# A nanobody against gamma-glutamylcyclotransferase

Let's begin with an aspartate. It sat where a loop of our target, a gamma-glutamylcyclotransferase from Spirochaetota, ran into a strand, and our starting nanobody surrounded it with lysine, histidine, tyrosine and leucine.

Here is the target: MKKVYLAYGSNLNLQQMGERCPDAAVIGTTVLHDYQLLFRGGRHTGVATIEMKRGAKVPVLLWQITEKCEKALDRYEGHPHLYRKKRLMVNLDGDELVAMAYVMNEGPPLAMPDAYYYATILDGYYDCGFDEGILKQAVMHTKSLQDAQKHKSEWPFSIDTLAKLP

And here is the starting binder: DVQLVESGGGVVQPGGSLRLSCVASGYTISNSNMGWYRQAPGKEREKVAHIYPGDYTLYADSAKGRFTISRDESKNTVYLQMNSLRPEDTAAYYCRALDFRTRVEYWGQGTLVTVSS

Modelled complex:
């Protein structure tokens, strides 16, 4: 039985997905509402994930995949250790669908993607006709949040919080 | 040049059947979202069925169980098999292609289906 798979990262790339899952077929593109695109992982090896955020949007590609494809993707995504599966409701051209997405487990810190990984996703944006500015903003947003965390880590507790008392 | 040409419309009695065809040129249907829409006099155009790559199909409630969308990639053709036709199915039927990358819609000129005694 074939499933609907929602991609938002490197599996937007038609060439890469064709290599990973030769039996997969593109269904179409849509927007996932109330989620934001972020990057998490090890230092200099951030990989894409999505997290709930009211009002945010992520452009997504829907794939029809076989059981064989899903097993291959599980290996590439490091499921269940790195990514868990989540069922998401999307609207595709007026049709409501339930799609499976890989969503990163809690734990990995915010991390910037390397240039090759970023380029792979960017090529996927071109394949799908997505605005590359959305991808750039997601990376910059990840950096901004990462910098906020570094300030908190380098400052064990905010001196300003303690110093607010006279 | 993308062109979609519908055929197979006509006059049929209630309970009858028709098969509509949509031949595409300048556009490869195997990797496309194809669909059938219809418009009755005085009404808005409405979805009847979509077929996505990999033969993933979705139907409007009014079409479920009676209509079947399919395609033949060797002929670059999409079909709508319509069974158990009713007078309310009377409409102009249009073939539509949606390019998932550019989001450009392509429409055929339509074929008329009349269901009447």
């Amino acid at each position: 039985m074939k499933k609907v798979y929602l991609a938002y990262g490197s599996n937007l790339n038609l060439q890469q997905m064709g290599e990973r899952c030769p039996d997969a077929a593109v269904i179409g593109t849509t927007v996932l509402h109330d989620y934001q695109l972020l990057f998490r992982g090890g230092r200099h090896t951030g990989v894409a994930t999505i997290e709930m955020k009211r009002g945010a949007k992520v452009p997504v590609l829907l794939w029809q995949i076989t059981e064989k494809c899903e097993k291959a993707l599980d290996r590439y995504e490091g499921h269940p250790h790195l990514y868990r599966k989540k069922r998401l409701m999307v609207n595709l051209d007026g049709d409501e669908l339930v799609a499976m997405a890989y969503v990163m487990n809690e734990g990995p810190p915010l991390a910037m993607p390397d240039a090759y990984y970023y380029a792979t996703i960017l090529d996927g944006y071109y394949d799908c006709g997505f605005d590359e500015g959305i991808l750039k903003q997601a990376v910059m947003h990840t950096k901004s949040l990462q910098d906020a965390q570094k300030h908190k880590s380098e400052w064990p507790f905010s001196i300003d919080t303690l110093a607010k008392l006279p | 040049d993308v062109q979609l040409v519908e055929s197979g419309g006509g006059v049929v009695q209630p309970g009858g059947s028709l098969r509509l065809s949509c031949v595409a040129s300048g556009y490869t249907i195997s990797n496309s979202n194809m669909g059938w829409y219809r418009q009755a006099p005085g009404k808005e155009r409405e979805k009847v069925a979509h077929i996505y790559p990999g033969d993933y199909t979705l139907y409007a409630d009014s079409a479920k169980g009676r209509f079947t969308i399919s395609r033949d990639e060797s002929k670059n053709t999409v079909y709508l098999q319509m069974n158990s036709l009713r007078p309310e199915d009377t409409a102009a039927y249009y073939c539509r292609a949606l390019d998932f990358r550019t989001r450009v819609e392509y429409w055929g000129q339509g074929t008329l289906v009349t269901v009447s005694s």

Every structure here was predicted, and every binding outcome was inferred from those models, never measured. Numbering runs sequentially along each chain and follows no antibody scheme. Each variant was compared with its parent, the best design so far, and only improvements were carried forward.

## CDR2 and CDR3 across the site

We start in the binder's CDR2 with Tyr56Ile. The tyrosine lay against target Val4, Ile27, Gln64 and Leu97. Relative to the parent, the change did not appreciably alter the predicted association. Isoleucine kept only Gln64, so the ring's broader packing was apparently dispensable.

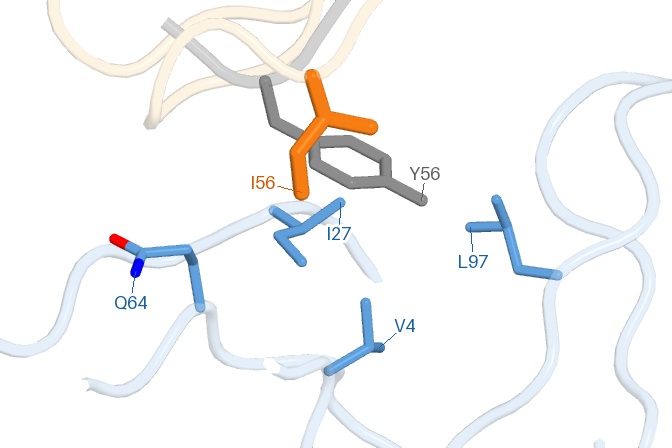
Tyr56Ile, with the old side chain gray, the new one orange, and target Val4, Ile27, Gln64 and Leu97 blue. Only one of the repeated predictions is pictured each time, with dashes for its possible hydrogen bonds; the text follows the consensus of the predictions, so the two can differ.

Arg101Phe/Arg103Tyr changed CDR3. Arg101 touched target Asp127 and hydrogen-bonded to the Tyr126 backbone, while Arg103 bonded to target Thr29 and the backbones of Cys128 and Gly129. When this pair was modeled, the complex was destabilized. The rings kept the Asp127 and Thr29 contacts but lost the backbone bonds, which probably suited arginine's flexible reach better.

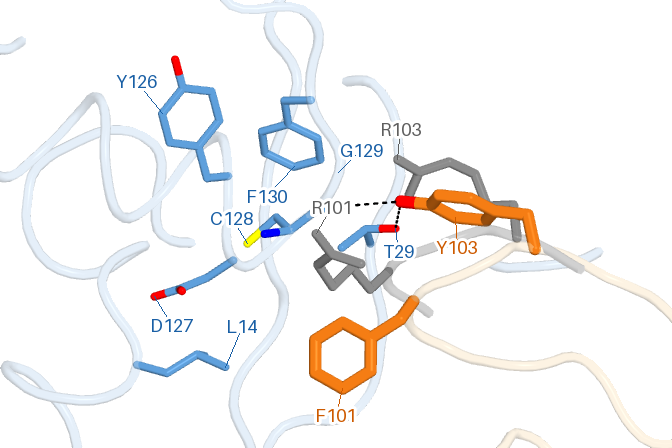
Arg101Phe/Arg103Tyr beside target Thr29 and Tyr126 through Phe130.

Next came Leu58Arg/Arg96His. Leu58 rested on target Asp95 and Leu97, and binder Arg96 formed a salt bridge with target Asp93. The predicted effect on binding was an improvement, and this became the parent. Arg58 kept the packing and added a hydrogen bond to the target's Glu96 backbone. His96 made no steady contact, but binder Arg103 took over the Asp93 bridge. Either the added bond or that rearrangement may have helped.

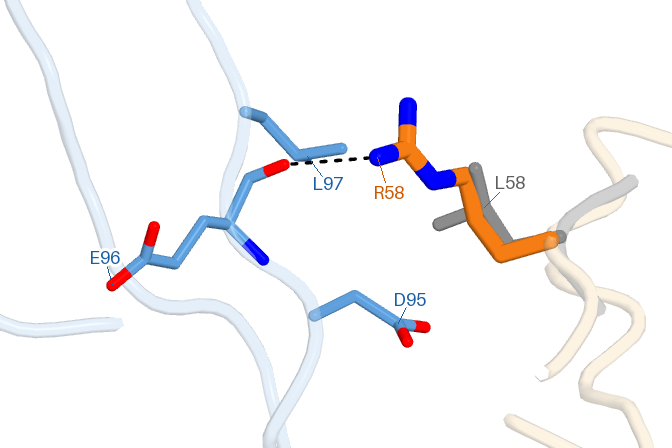
Leu58Arg with target Asp95, Glu96 and Leu97.

Gly54Tyr/Arg101Tyr replaced a CDR2 glycine that grazed target Ala25, Val26 and Gln64, and an arginine then lying against Asp127 and Cys128. Following these changes, the modeled complex was far less stable. Tyr54 reached target Lys2, Asp23, Gln64 and Thr66, and Tyr101 met Leu14, but the binder shifted and its His50 lost a hydrogen bond to Asp95. The added bulk may have pushed it out of register.

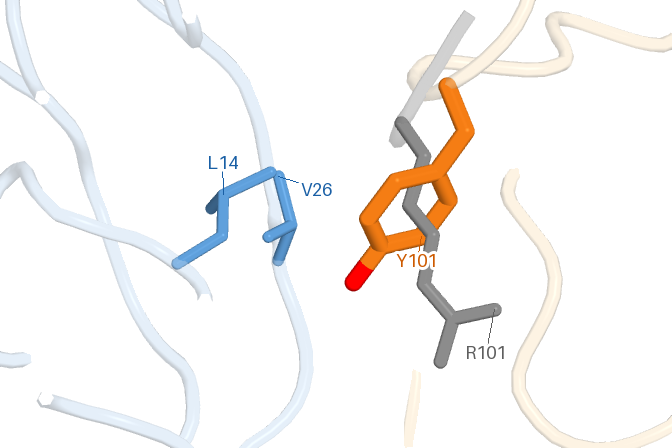
Arg101Tyr near target Leu14 and Val26, with the parent laid onto the new pose.

## The Val26 patch and its neighbors

Now consider Phe100Trp, in CDR3. The phenylalanine covered target Val26, Gly28 and Thr29. Relative to the parent, the change strengthened the predicted association, and it was carried forward. Tryptophan still touched Val26 and Thr29, and also reached Leu14, Leu61 and Cys128. Its larger ring probably covered this mostly hydrophobic patch more fully.

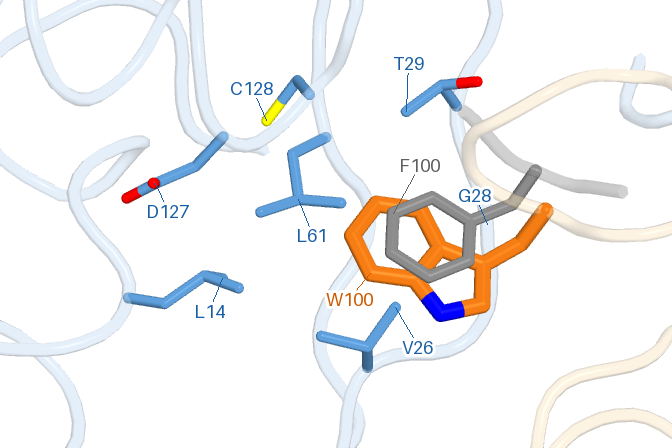
Phe100Trp among target Leu14, Val26, Thr29, Leu61 and Cys128.

Arg58Ala/Arg101Gln replaced arginines that hydrogen-bonded to the target backbone, Arg58 at Glu96 and Arg101 at Tyr126 and Asp127. When it was modeled, the complex was essentially unaffected. Ala58 still touched Asp95, and Gln101 kept the Asp127 backbone bond. Neither positive charge seemed essential in this parent.

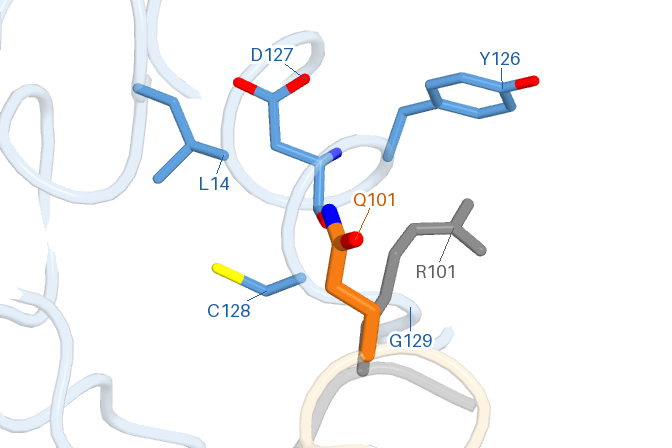
Arg101Gln beside target Tyr126, Asp127 and Cys128.

## The strands bearing Ile27 and Asp95

In Tyr56Ile/Arg58His, the outgoing tyrosine touched target Val4, Ile27, Gln64 and Leu97, and the arginine touched Asp95 and bonded to the Glu96 backbone. The computed effect on binding was an improvement, giving us a new parent. Ile56 touched only Gln64, while His58 kept the arginine's contacts and added a hydrogen bond to Asp95. In CDR1, Asn31 gained target Ala25, and Asn33 moved its hydrogen bond from Asp93 to the Ile27 backbone. Histidine is a plausible contributor, since Tyr56Ile alone had been neutral, but that was in a different parent.

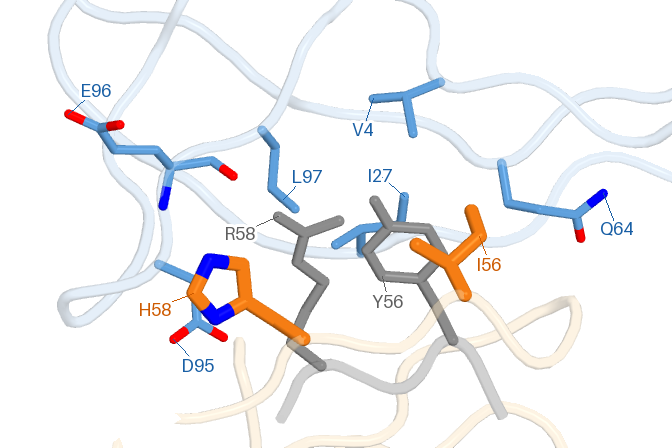
Tyr56Ile/Arg58His with target Val4, Ile27, Gln64 and Asp95 through Leu97.

Asn33Asp/Pro53Ala altered that same Asn33 and a CDR2 proline resting on target Ala25 and Ile27. Following these changes, the predicted complex was far less stable. The binder adopted a different pose, with Asp33 just brushing target Gly41 and Gly42, and Ala53 brushing Arg43. Aspartate's side chain cannot donate a hydrogen bond as asparagine's does, and its charge may have been unwelcome near Asp93, though losing the proline could also have mattered.

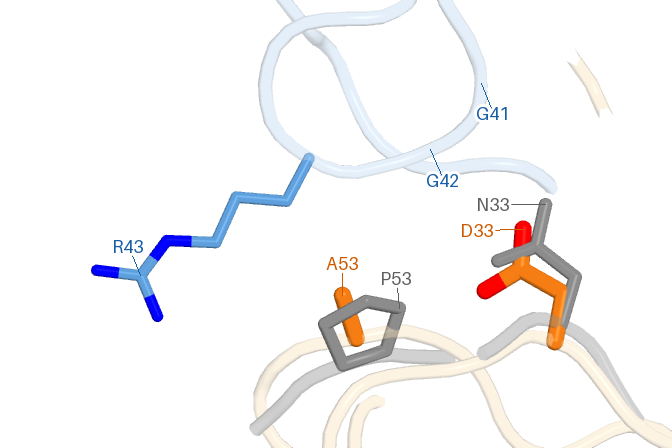
Asn33Asp/Pro53Ala near target Gly41, Gly42 and Arg43, with the parent laid onto the new pose.

With Ile56Phe/His58Trp, we return to the isoleucine on target Gln64 and the histidine bonded to Asp95 and Glu96. The pair greatly weakened the predicted association. Phe56 reached Val4 and Leu97, while Trp58 lay on Asp95 without hydrogen bonding. Since position 56 had accommodated a ring before, and alanine had been tolerated at 58, tryptophan's bulk may have mattered beyond the lost bonds.

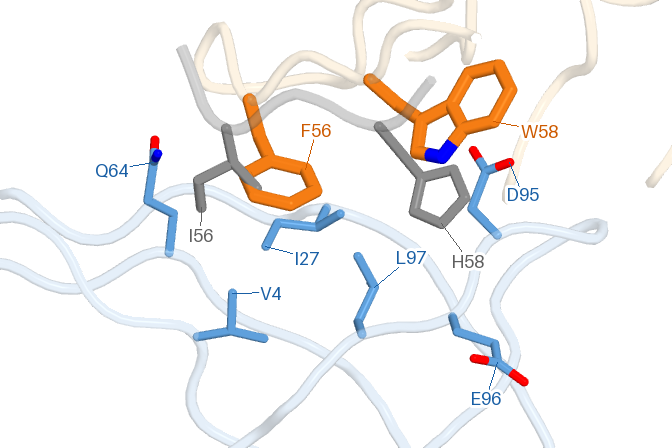
Ile56Phe/His58Trp among target Val4, Gln64 and Asp95 through Leu97.

## The surface around Asp127

Trp100Phe/Arg101Phe replaced the tryptophan spanning target Leu14, Val26, Gly28, Thr29 and Leu61, and the arginine now salt-bridged to Asp127. When it was modeled, the complex was strongly destabilized. Phe100 reached neither leucine, Phe101 left Asp127 for Leu14, and binder Arg103 lost its bridge to Asp93. Reduced hydrophobic coverage and lost charge pairing probably shared the blame.

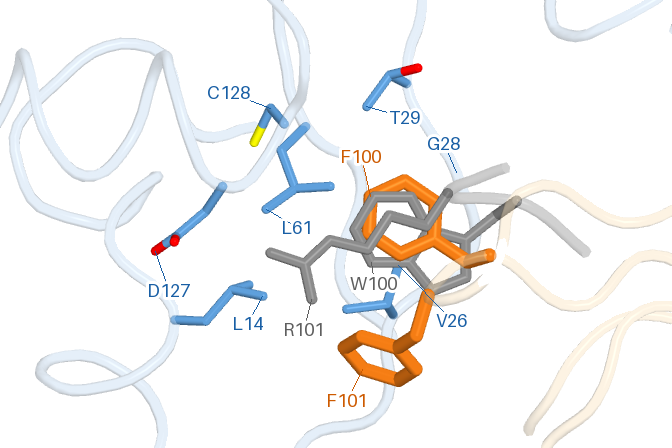
Trp100Phe/Arg101Phe with target Leu14, Val26, Thr29, Leu61 and Asp127.

Tyr52Ile/Arg101Ser changed that arginine along with a CDR2 tyrosine, which lay on target Ile27, Leu92 and Asp95 and hydrogen-bonded to the aspartate. The predicted effect on binding was a large reduction. No reliable pose emerged, so contacts cannot explain the result.

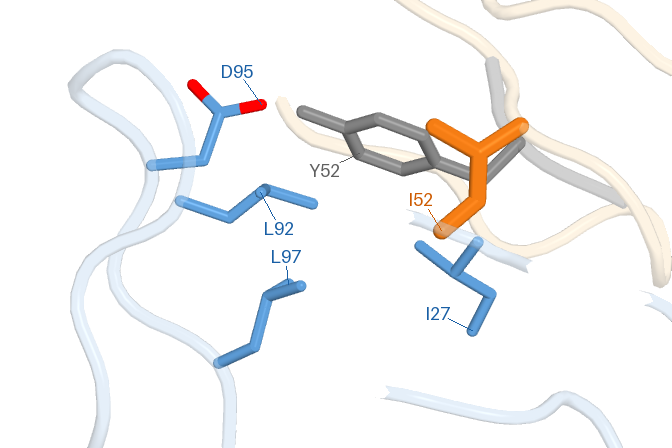
Tyr52Ile laid onto the parent's pose, beside target Ile27, Leu92, Asp95 and Leu97.

## CDR2 between target Lys2 and Leu92

Gly54Leu replaced a glycine that only skimmed target Lys2 and Gln64. Following this change, the modeled complex was far less stable. Leucine packed against both, and its backbone bonded to Lys2, yet binder Asn31 lost Ala25 and Arg101 lost packing and a backbone bond at Asp127. So a local gain came with distant losses, perhaps because the loop needed glycine's small size or backbone freedom.

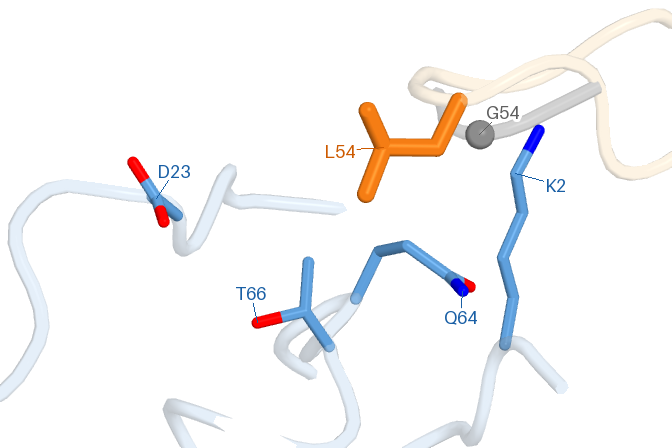
Gly54Leu near target Lys2, Asp23, Gln64 and Thr66.

Tyr52Leu/Arg103His exchanged the tyrosine bonded to target Asp95 and the arginine paired with Asp93. Relative to the parent, it greatly weakened the predicted association. Leu52 kept Ile27 and Leu92 but not Asp95, and His103 turned toward target Thr29 and Cys128 through Phe130. Losing those links to the aspartates was a likely cost.

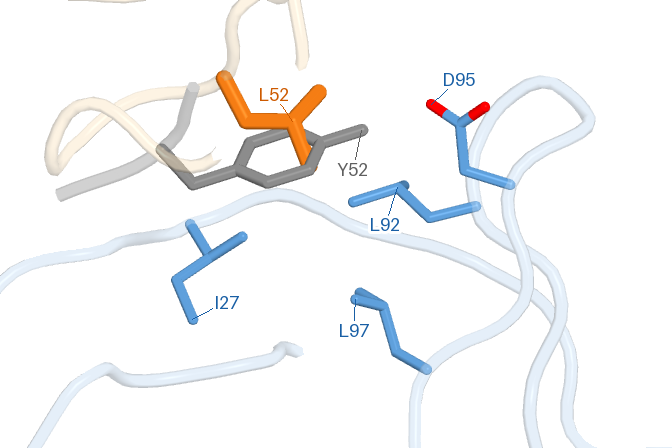
Tyr52Leu with target Ile27, Leu92, Asp95 and Leu97.

Tyr52Met/Gly54Asp altered the same tyrosine and the glycine beside target Lys2 and Gln64. When it was modeled, the complex was severely destabilized. The binder could not be placed with confidence, leaving the cause open.

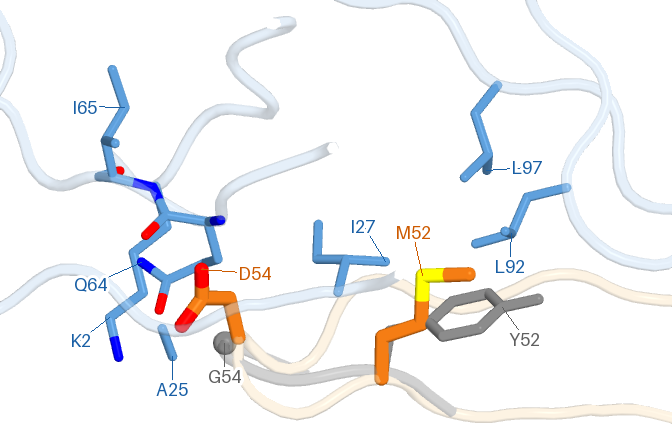
Tyr52Met/Gly54Asp laid onto the parent's pose, near target Lys2, Ile27, Gln64 and Leu92.

Gly54Trp put an indole where glycine had brushed target Lys2 and Gln64. The computed effect on binding was a steep reduction. There was no dependable pose to inspect, though the result fitted the idea that this position had little room.

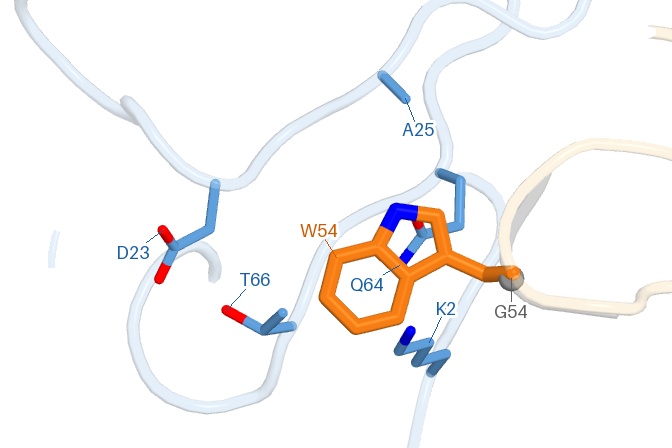
Gly54Trp laid onto the parent's pose, near target Lys2, Asp23, Gln64 and Thr66.

Tyr52Trp enlarged the ring lying on target Ile27, Leu92 and Asp95. Following this change, the predicted complex was far less stable. The pose was again uncertain, but an aromatic ring was apparently not enough.

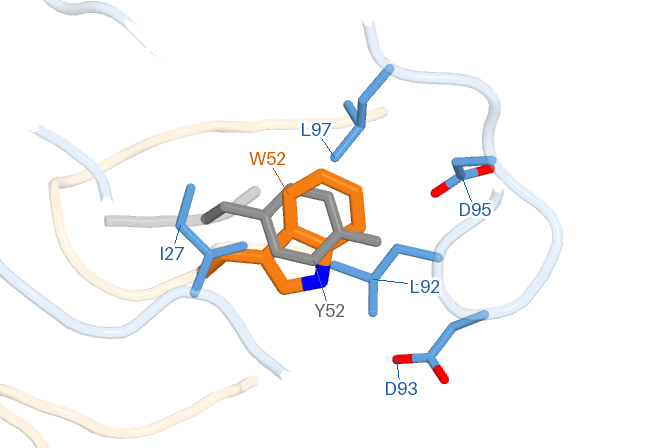
Tyr52Trp with target Ile27, Leu92, Asp93 and Asp95.

Tyr52Phe removed just the hydroxyl that bonded to target Asp95. Relative to the parent, it greatly weakened the predicted association. Phenylalanine kept the packing and even added Leu97, but the hydrogen bond was gone, as was binder Arg101's salt bridge to Asp127. That hydroxyl probably helped position the whole binder.

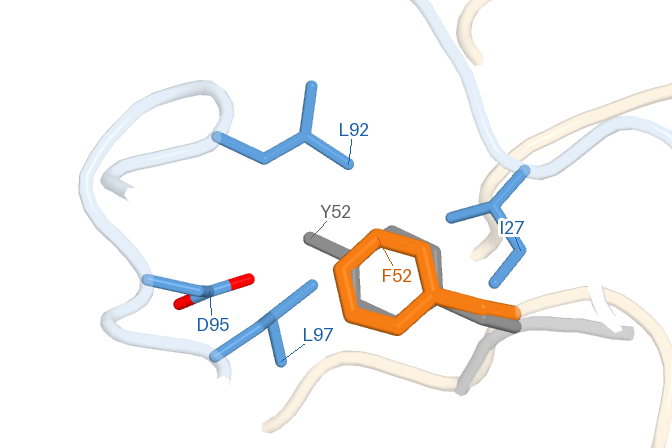
Tyr52Phe beside target Ile27, Leu92, Asp95 and Leu97.

## The whole interface

The best design carried Tyr56Ile/Leu58His/Arg96His/Phe100Trp. Its interface was modeled with confidence, and it was predicted to bind far better than the start.

Here is its sequence: DVQLVESGGGVVQPGGSLRLSCVASGYTISNSNMGWYRQAPGKEREKVAHIYPGDITHYADSAKGRFTISRDESKNTVYLQMNSLRPEDTAAYYCHALDWRTRVEYWGQGTLVTVSS

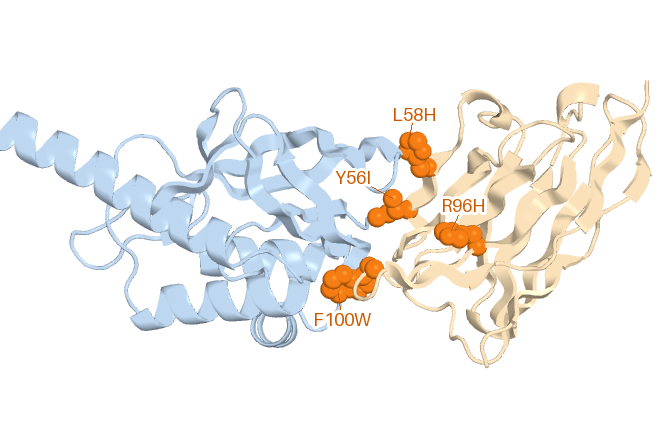
The final complex, with the target pale blue, the binder pale orange, and side chains that differ from the start as orange spheres.

So what does this target want? The predictions favored polar partners around target Asp95: a salt bridge from framework Lys47, and hydrogen bonds from His50, His58 and Tyr52, whose hydroxyl had the most direct support. Lys47 and His50 were never varied. They also favored tryptophan at binder position 100, spanning target Leu14, Val26 and Leu61. Arginines at 101 and 103 met target Asp127 and Asp93, although glutamine was tolerated at 101 in one pairing. Position 56 needed no ring.

The models argued against replacing binder Tyr52 or putting bulk at Gly54. On the weaker evidence of paired changes, they also disfavored aromatics at 101 and 103, tryptophan at 58, and disturbing Asn33 and Pro53.